# Changes to a minibinder against a bacterial nucleotidyltransferase domain-containing protein

Target, a bacterial nucleotidyltransferase domain-containing protein: MPTALEMKPEEWRKFKPGRKVATRAAQSKYLKKRRAKGLELAKKASLLLRQRYGAKRVVLFGSLARTKTFSSWSDIDLAAWGIAPDKFFSAVAAVTGLSPDFRIDLVEPDTCREAMKDSIQKHGIEI

Starting binder: MRARAFRRFIRDDDPSSEEALRILKRLRRYMGPRDIRELLDVFLEYFPDARDNPEARRLYRELV

Predicted complex (target, then binder):
Amino acid sequence: MPTALEMKPEEWRKFKPGRKVATRAAQSKYLKKRRAKGLELAKKASLLLRQRYGAKRVVLFGSLARTKTFSSWSDIDLAAWGIAPDKFFSAVAAVTGLSPDFRIDLVEPDTCREAMKDSIQKHGIEI
Amino acid sequence: MRARAFRRFIRDDDPSSEEALRILKRLRRYMGPRDIRELLDVFLEYFPDARDNPEARRLYRELV
Repeated sequence: MPTALEMKPEEWRKFKPGRKVATRAAQSKYLKKRRAKGLELAKKASLLLRQRYGAKRVVLFGSLARTKTFSSWSDIDLAAWGIAPDKFFSAVAAVTGLSPDFRIDLVEPDTCREAMKDSIQKHGIEI
Repeated sequence: MRARAFRRFIRDDDPSSEEALRILKRLRRYMGPRDIRELLDVFLEYFPDARDNPEARRLYRELV
């Protein structure tokens, strides 16, 4: 047991026959679970934004909204309408504090960069 | 404007300098450099010791 724990990560690959197929299947299953967890957290953030910060509309966009671009490091990107300007930074702080597992970004859709406005419009999912 | 709202956030929510800087770094992804520069100036007004913070200095340079 101590000897196996001293092995370098690359040596671990040598001990797992069929690792390529099993690793791909395990990674796919992991990403599906992580995406589902991210979606649930996005819904929790949306409820928080509507209940405490006056958001009237919340849209999920970015890689979490687009299955093919989602990875284990993908952010949760939210756009929200209706939050008063003097509450916006408090709302940002609140959603970023919801989970250590995901980076959650909050955007003002009327004032963000044009490329981001396009992503929200083309790929956004209302939540 | 945004500077006024950020002052109110700092005053009312009383964040640490680390929390406030982290928020600025996240907002950099979608706000223009002039907007972030203005907020960073407000940040340094409330947290003058952060002028020596390497992350705050780097953010300032990226906005020039």

All structures, and all judgments of whether a change helps, harms or preserves binding, are computed rather than measured.

## R4D/L40F

Binder residues R4, in helix 1, and L40, in helix 3, make no lasting contact with the target. How does R4D/L40F compare with the starting binder, the first reference?

Prediction: The pair is predicted to be neutral, and the reference stays. Neither new side chain engages the target, which probably explains the tolerance, although binder R8 loses its salt bridge to target D86.

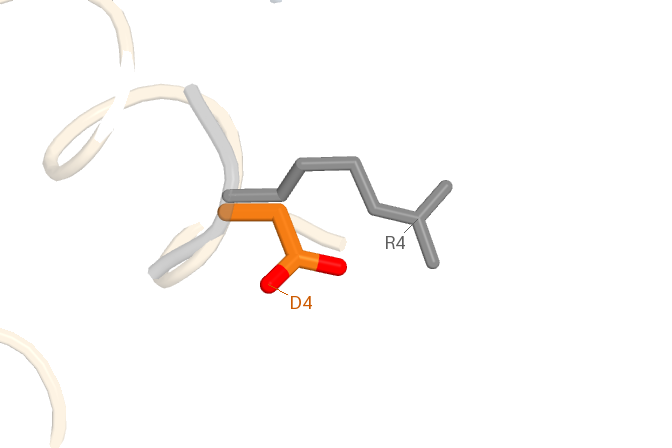
R4D, with no target residue near enough to draw; close-ups show old side chains in gray, new ones in orange and target residues in blue. In every panel, a dashed line is a polar contact in that particular model; the text goes by what most predictions agree on, which may be fewer bonds.

## F9L/R28F

In the binder, F9 of helix 1 rests against target F89, S90 and A93, while R28 of helix 2 has a backbone hydrogen bond with target R113. What does F9L/R28F do?

Prediction: The mutant is predicted to be highly deleterious and is dropped. It cannot be placed reliably on the target. Leucine may cover too little of the surface under the ring, but this pair cannot separate the two changes.

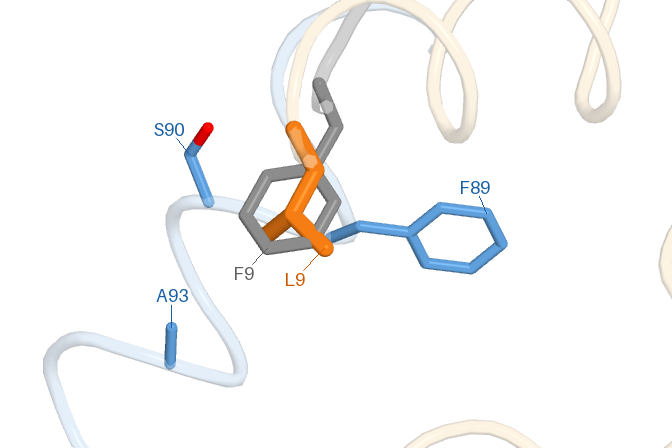
F9L beside target F89, S90 and A93.

## R28A

Binder R28 meets target R113 through a backbone hydrogen bond. What follows if R28A alone shortens the side chain?

Prediction: The modelled interface improves, and this mutant becomes the reference. A28 only grazes target R113, so added contact does not explain the result. Removing a positive charge near another arginine may ease repulsion.

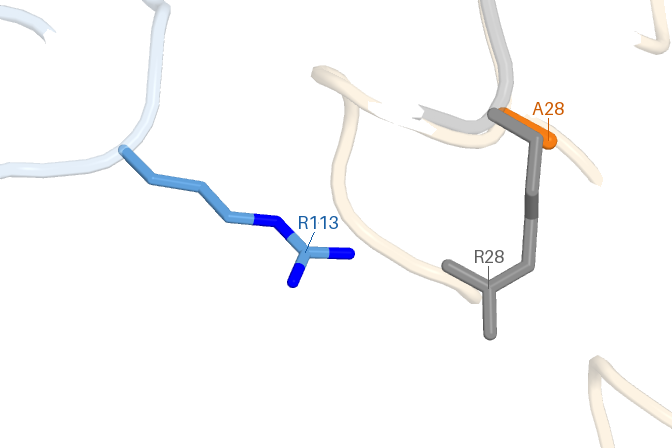
R28A beside target R113.

## Y30F/G32E

Binder Y30, in helix 2, hydrogen-bonds to target D77 and D105 and lies against D105, V107 and M116. Binder G32, in the following loop, has no regular partner. How does Y30F/G32E fare?

Prediction: There is a predicted gain, and both changes are carried forward. F30 loses the bonds to the aspartates but keeps the packing, reaches target F61 and forms a backbone-to-backbone hydrogen bond with target R113. E32 brushes target R113 and E114. A plain ring may suit this partly nonpolar site, though either change could be responsible.

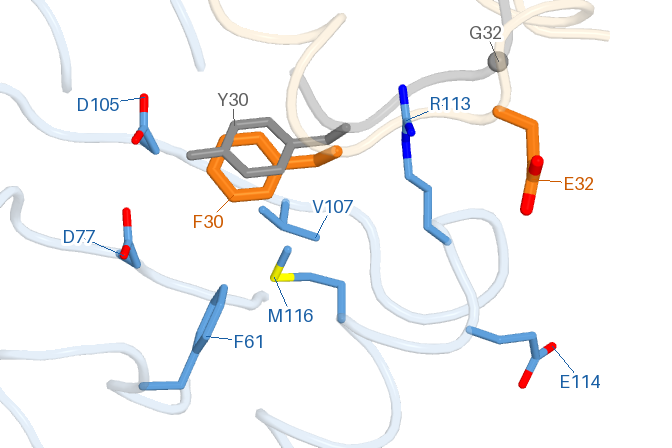
Y30F/G32E among target F61, D77, D105, V107, R113, E114 and M116.

## R2M

Binder R2, in helix 1, forms a salt bridge with target E108 and a hydrogen bond with target T111. What is the effect of R2M?

Prediction: Methionine is predicted to be tolerated, with no advantage, so the reference keeps R2. M2 lies against target F88 and F89 instead, and binder F30 picks up target D77. Nonpolar packing plausibly makes up for the lost polar bonds.

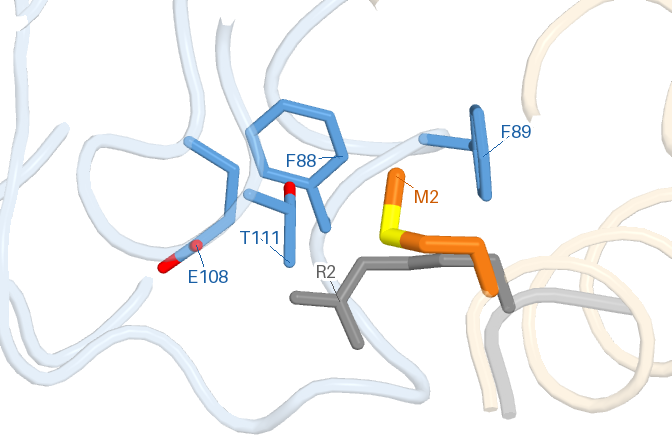
R2M with target F88, F89, E108 and T111.

## F6I

Binder F6, in helix 1, sits against target F89. How does F6I, which exchanges the ring for a branched side chain, compare?

Prediction: A large predicted loss rules it out. I6 still touches target F89, so the contacts alone do not explain the drop. Isoleucine may fill the space less well than a flat ring, or support the binder's own fold less well.

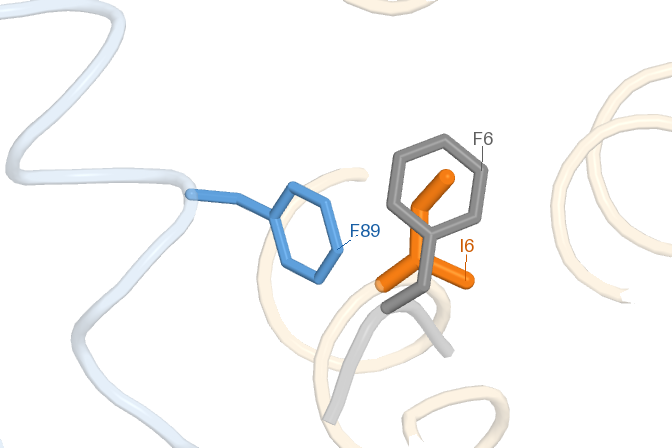
F6I beside target F89.

## F6Y

F6Y adds a hydroxyl to the same binder ring that contacts target F89. What happens?

Prediction: The modelled interface deteriorates, though less than with isoleucine, and F6 stays. Y6 also contacts target F89 but gains no hydrogen bond to the target. Together, the two mutants suggest a site that prefers an aromatic ring without a polar group.

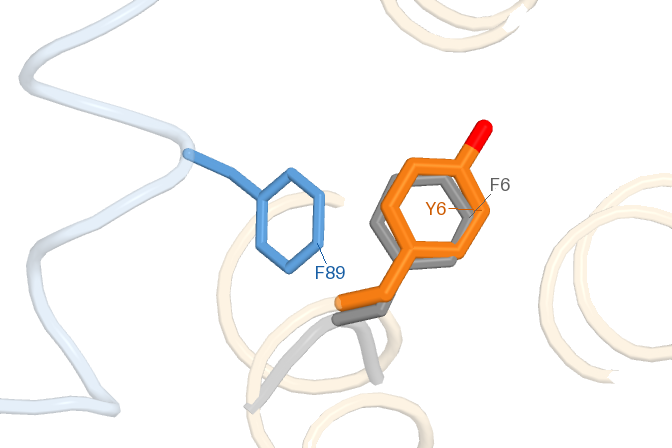
F6Y beside target F89.

## I23F/L27A

In binder helix 2, I23 contacts target V92 and A93, and L27 contacts target F88 and F89. What comes of enlarging one and shrinking the other with I23F/L27A?

Prediction: The combination is predicted to be severely damaging and is not kept. No dependable bound arrangement emerges. Phenylalanine could crowd the target helix, alanine could leave a gap beside the target's rings, or both.

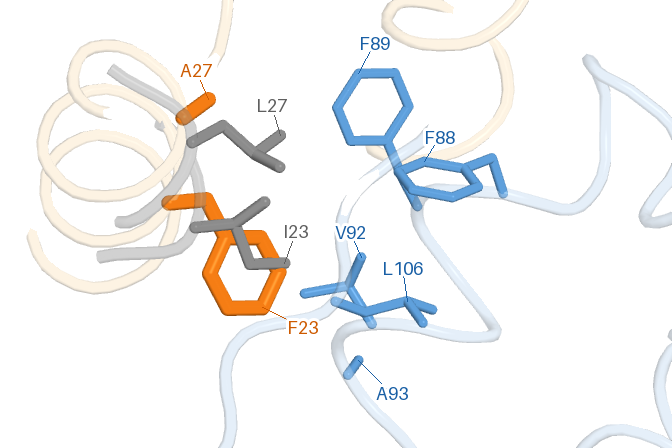
I23F/L27A with target F88, F89, V92, A93 and L106.

## R26Y/R29K

Binder R26 and R29, in helix 2, both form salt bridges with target D105. R29 also pairs with target D75, while R26 lies against the like-charged target R103. How does R26Y/R29K perform?

Prediction: The predicted loss is large, the binder's position becomes uncertain, and both arginines stay. Tyrosine removes a charge, and lysine keeps one but offers fewer hydrogen-bond donors than arginine. Either might weaken the hold on the target's aspartates.

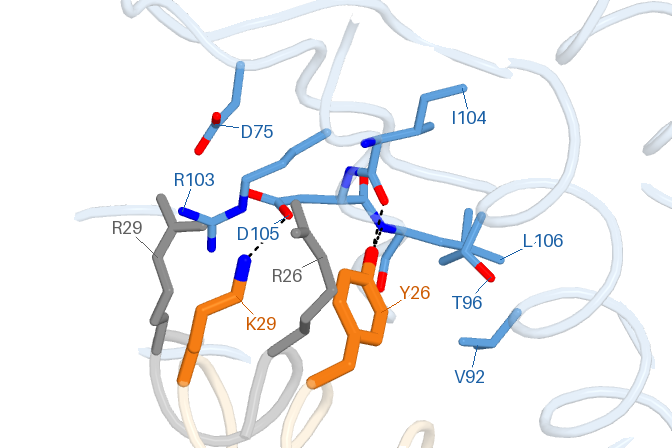
R26Y/R29K with target residues including D75, R103 and D105.

## F9M/L39I

Binder F9 spans target F89, S90 and A93, and binder L39 reaches target F89 from helix 3. Both positions remain hydrophobic in F9M/L39I. What is the outcome?

Prediction: The modelled interface deteriorates sharply, leaving the reference in place. M9 retains target F89 and S90 but misses A93, I39 still meets F89, and binder L27 loses target F88. Shape appears to matter as well as hydrophobicity, though neither change can be singled out.

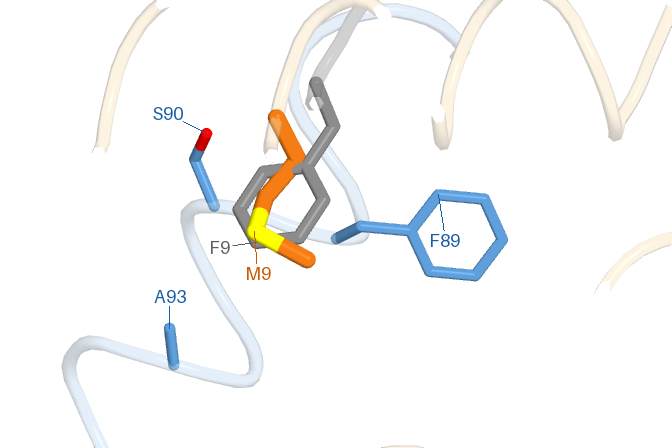
F9M beside target F89, S90 and A93.

## R26H

Binder R26 has a salt bridge to target D105 and sits close to the positive target R103. What does R26H do on its own?

Prediction: Histidine is predicted to be deleterious and is set aside. H26 contacts target V92, T96, D105 and L106, and hydrogen-bonds to the L106 backbone. Elsewhere, binder A5 moves from target F89 to P85, and binder F9 loses target A93; binder I23 and R29 gain target F89 and R103, respectively. The new contacts apparently do not repay the lost salt bridge and shifted packing.

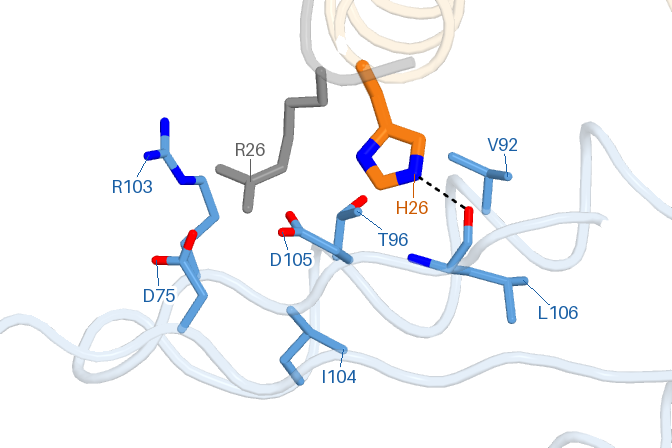
R26H with target residues including V92, T96, R103, D105 and L106.

## F9L

The ring of binder F9 covers target F89, S90 and A93. How does the reference respond to F9L as a single change?

Prediction: A large predicted loss follows, with no trustworthy placement on the target, so F9 remains. This change could therefore have been enough to undo F9L/R28F. Along with the methionine mutant, it suggests that this stretch of target helix needs a broad ring.

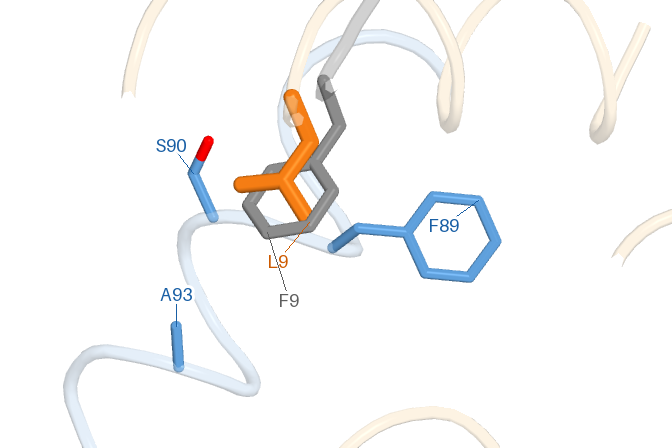
F9L alone, with target F89, S90 and A93.

## L27Y

Binder L27 nestles against target F88 and F89. What results from placing an aromatic side chain there with L27Y?

Prediction: Tyrosine is predicted to be strongly damaging and is discarded. Y27 keeps both partners and hydrogen-bonds to target E108. Binder M31 gains target T111, but binder A28 loses the backbone hydrogen bond it makes to target R113 in the reference. The bulkier, more polar side chain may disturb how helix 2 sits.

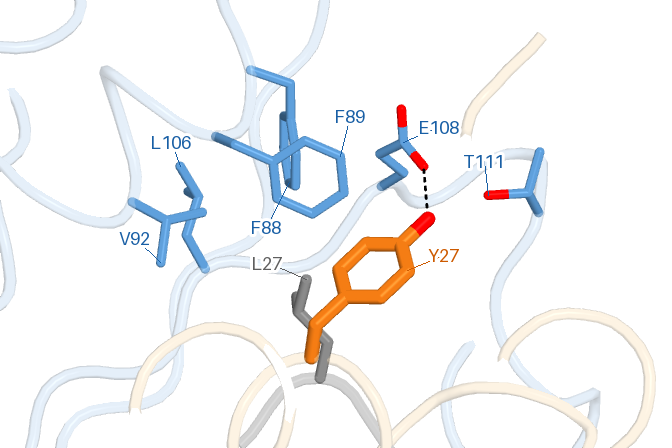
L27Y with target residues including F88, F89 and E108.

## I23M

Binder I23 lies against target V92 and A93. How does the longer, unbranched side chain of I23M compare?

Prediction: Methionine is predicted to be advantageous and joins the reference. M23 keeps both contacts and extends to target F89. Its flexibility probably lets it fill more of this hydrophobic patch without crowding it.

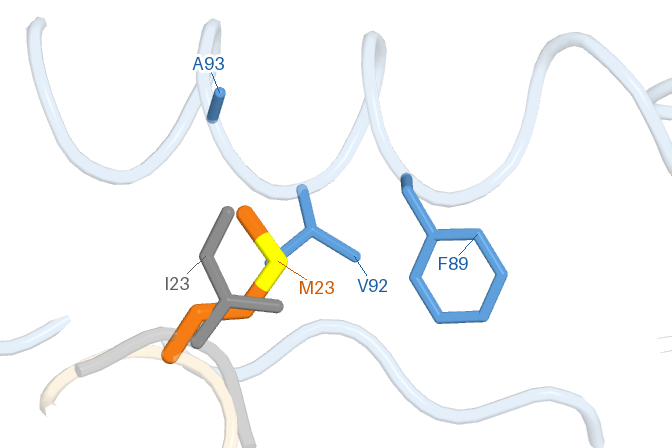
I23M beside target F89, V92 and A93.

## M1S/D35I

Binder M1, at the start of the chain, has no persistent target contact, and binder D35, in helix 3, only skims target T111. What does M1S/D35I bring?

Prediction: The pair is predicted to be beneficial and forms the new reference. S1 stays clear of the target, while I35 settles against target T111. Binder M31 also gains T111, and binder E32 trades its contact with target R113 for a backbone-to-backbone hydrogen bond with T111. Binder R2 reaches target P85. A closer fit around T111 is a plausible cause, although D35I is not tested alone.

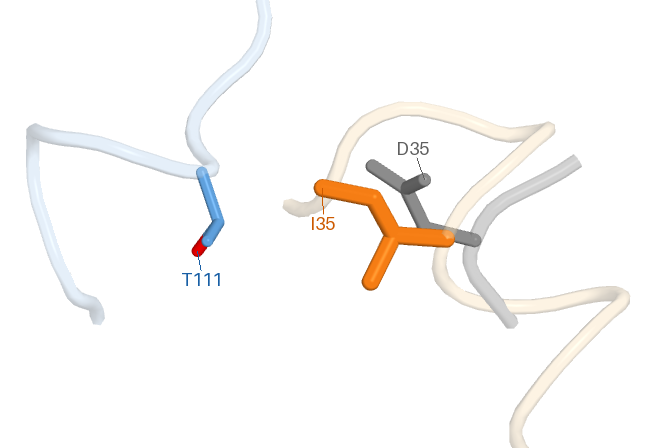
D35I beside target T111.

## L27K

L27K puts a positive charge where binder L27 meets target F88 and F89. How does this mutant fare?

Prediction: The modelled interface deteriorates greatly, and L27 is retained. K27 leaves both rings, contacting target V92 and hydrogen-bonding to the backbone of target L106. Binder R2 loses target P85, and binder M31 loses target T111. As with tyrosine, a new hydrogen bond seems a poor exchange for leucine's compact, nonpolar fit.

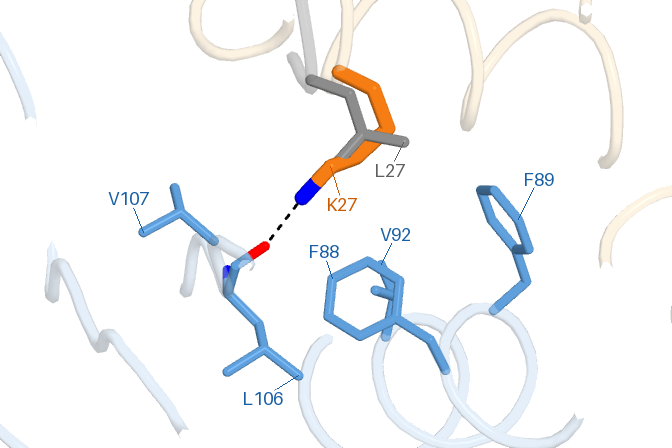
L27K with target F88, F89, V92, L106 and V107.

## A5K

Binder A5, in helix 1, touches target F89 near the acidic target D86. What is the effect of A5K?

Prediction: The result is a predicted loss, and alanine stays. K5 contacts target P85, D86 and F89 without forming a salt bridge. Binder M31 gains target F88, but binder R2 loses target P85 and binder F30 loses target F61. The long side chain may nudge the binder out of its preferred position.

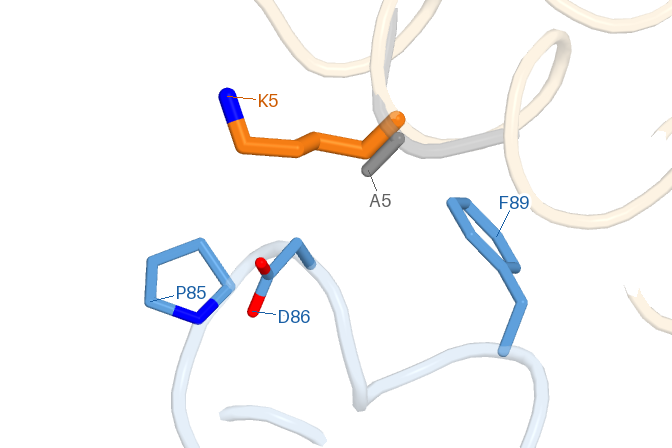
A5K beside target P85, D86 and F89.

## What the predictions favor against this target

The best design carries M1S/I23M/R28A/Y30F/G32E/D35I. It shows a large predicted gain over the starting binder, and its interface is modelled with confidence.

Final binder: SRARAFRRFIRDDDPSSEEALRMLKRLARFMEPRIIRELLDVFLEYFPDARDNPEARRLYRELV

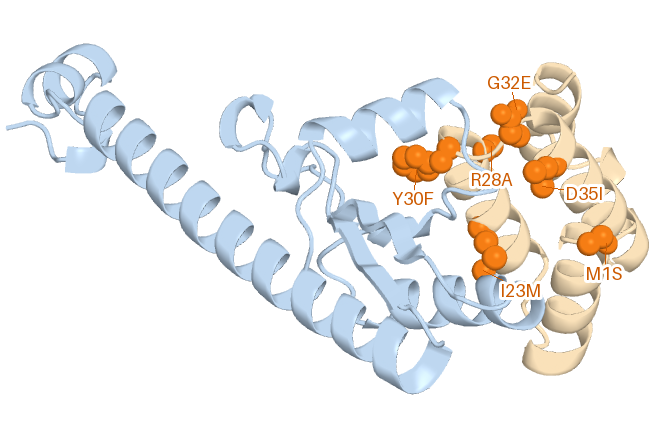
The whole final complex, with the target pale blue, the binder pale orange and side chains that differ from the start as orange spheres.

The predictions favor closely fitted nonpolar side chains around target F89 and its neighbors F88, V92 and A93. On the binder, that means phenylalanine at 6 and 9, methionine at 23, leucine at 27 and a small residue at 5. Binder L39 also contacts this patch, but is changed only in a pair.

Beside it, target D75 and D105 pair with binder R26 and R29, with separate evidence for arginine only at 26. Binder F30 covers target F61, V107 and M116. Along the target loop holding T111 and R113, the models favor backbone hydrogen bonds, alanine at binder position 28 and, tentatively, isoleucine at 35. Binder position 2 accepts arginine or methionine, and positions 4 and 40 appear permissive.

The predictions argue against replacing the binder's rings at 6 or 9 with aliphatic side chains, adding a hydroxyl at 6, putting a long charged residue at 5, introducing bulk or polarity at 27, or giving up the salt bridge at 26. Extra contacts tend not to help when they disturb the existing fit.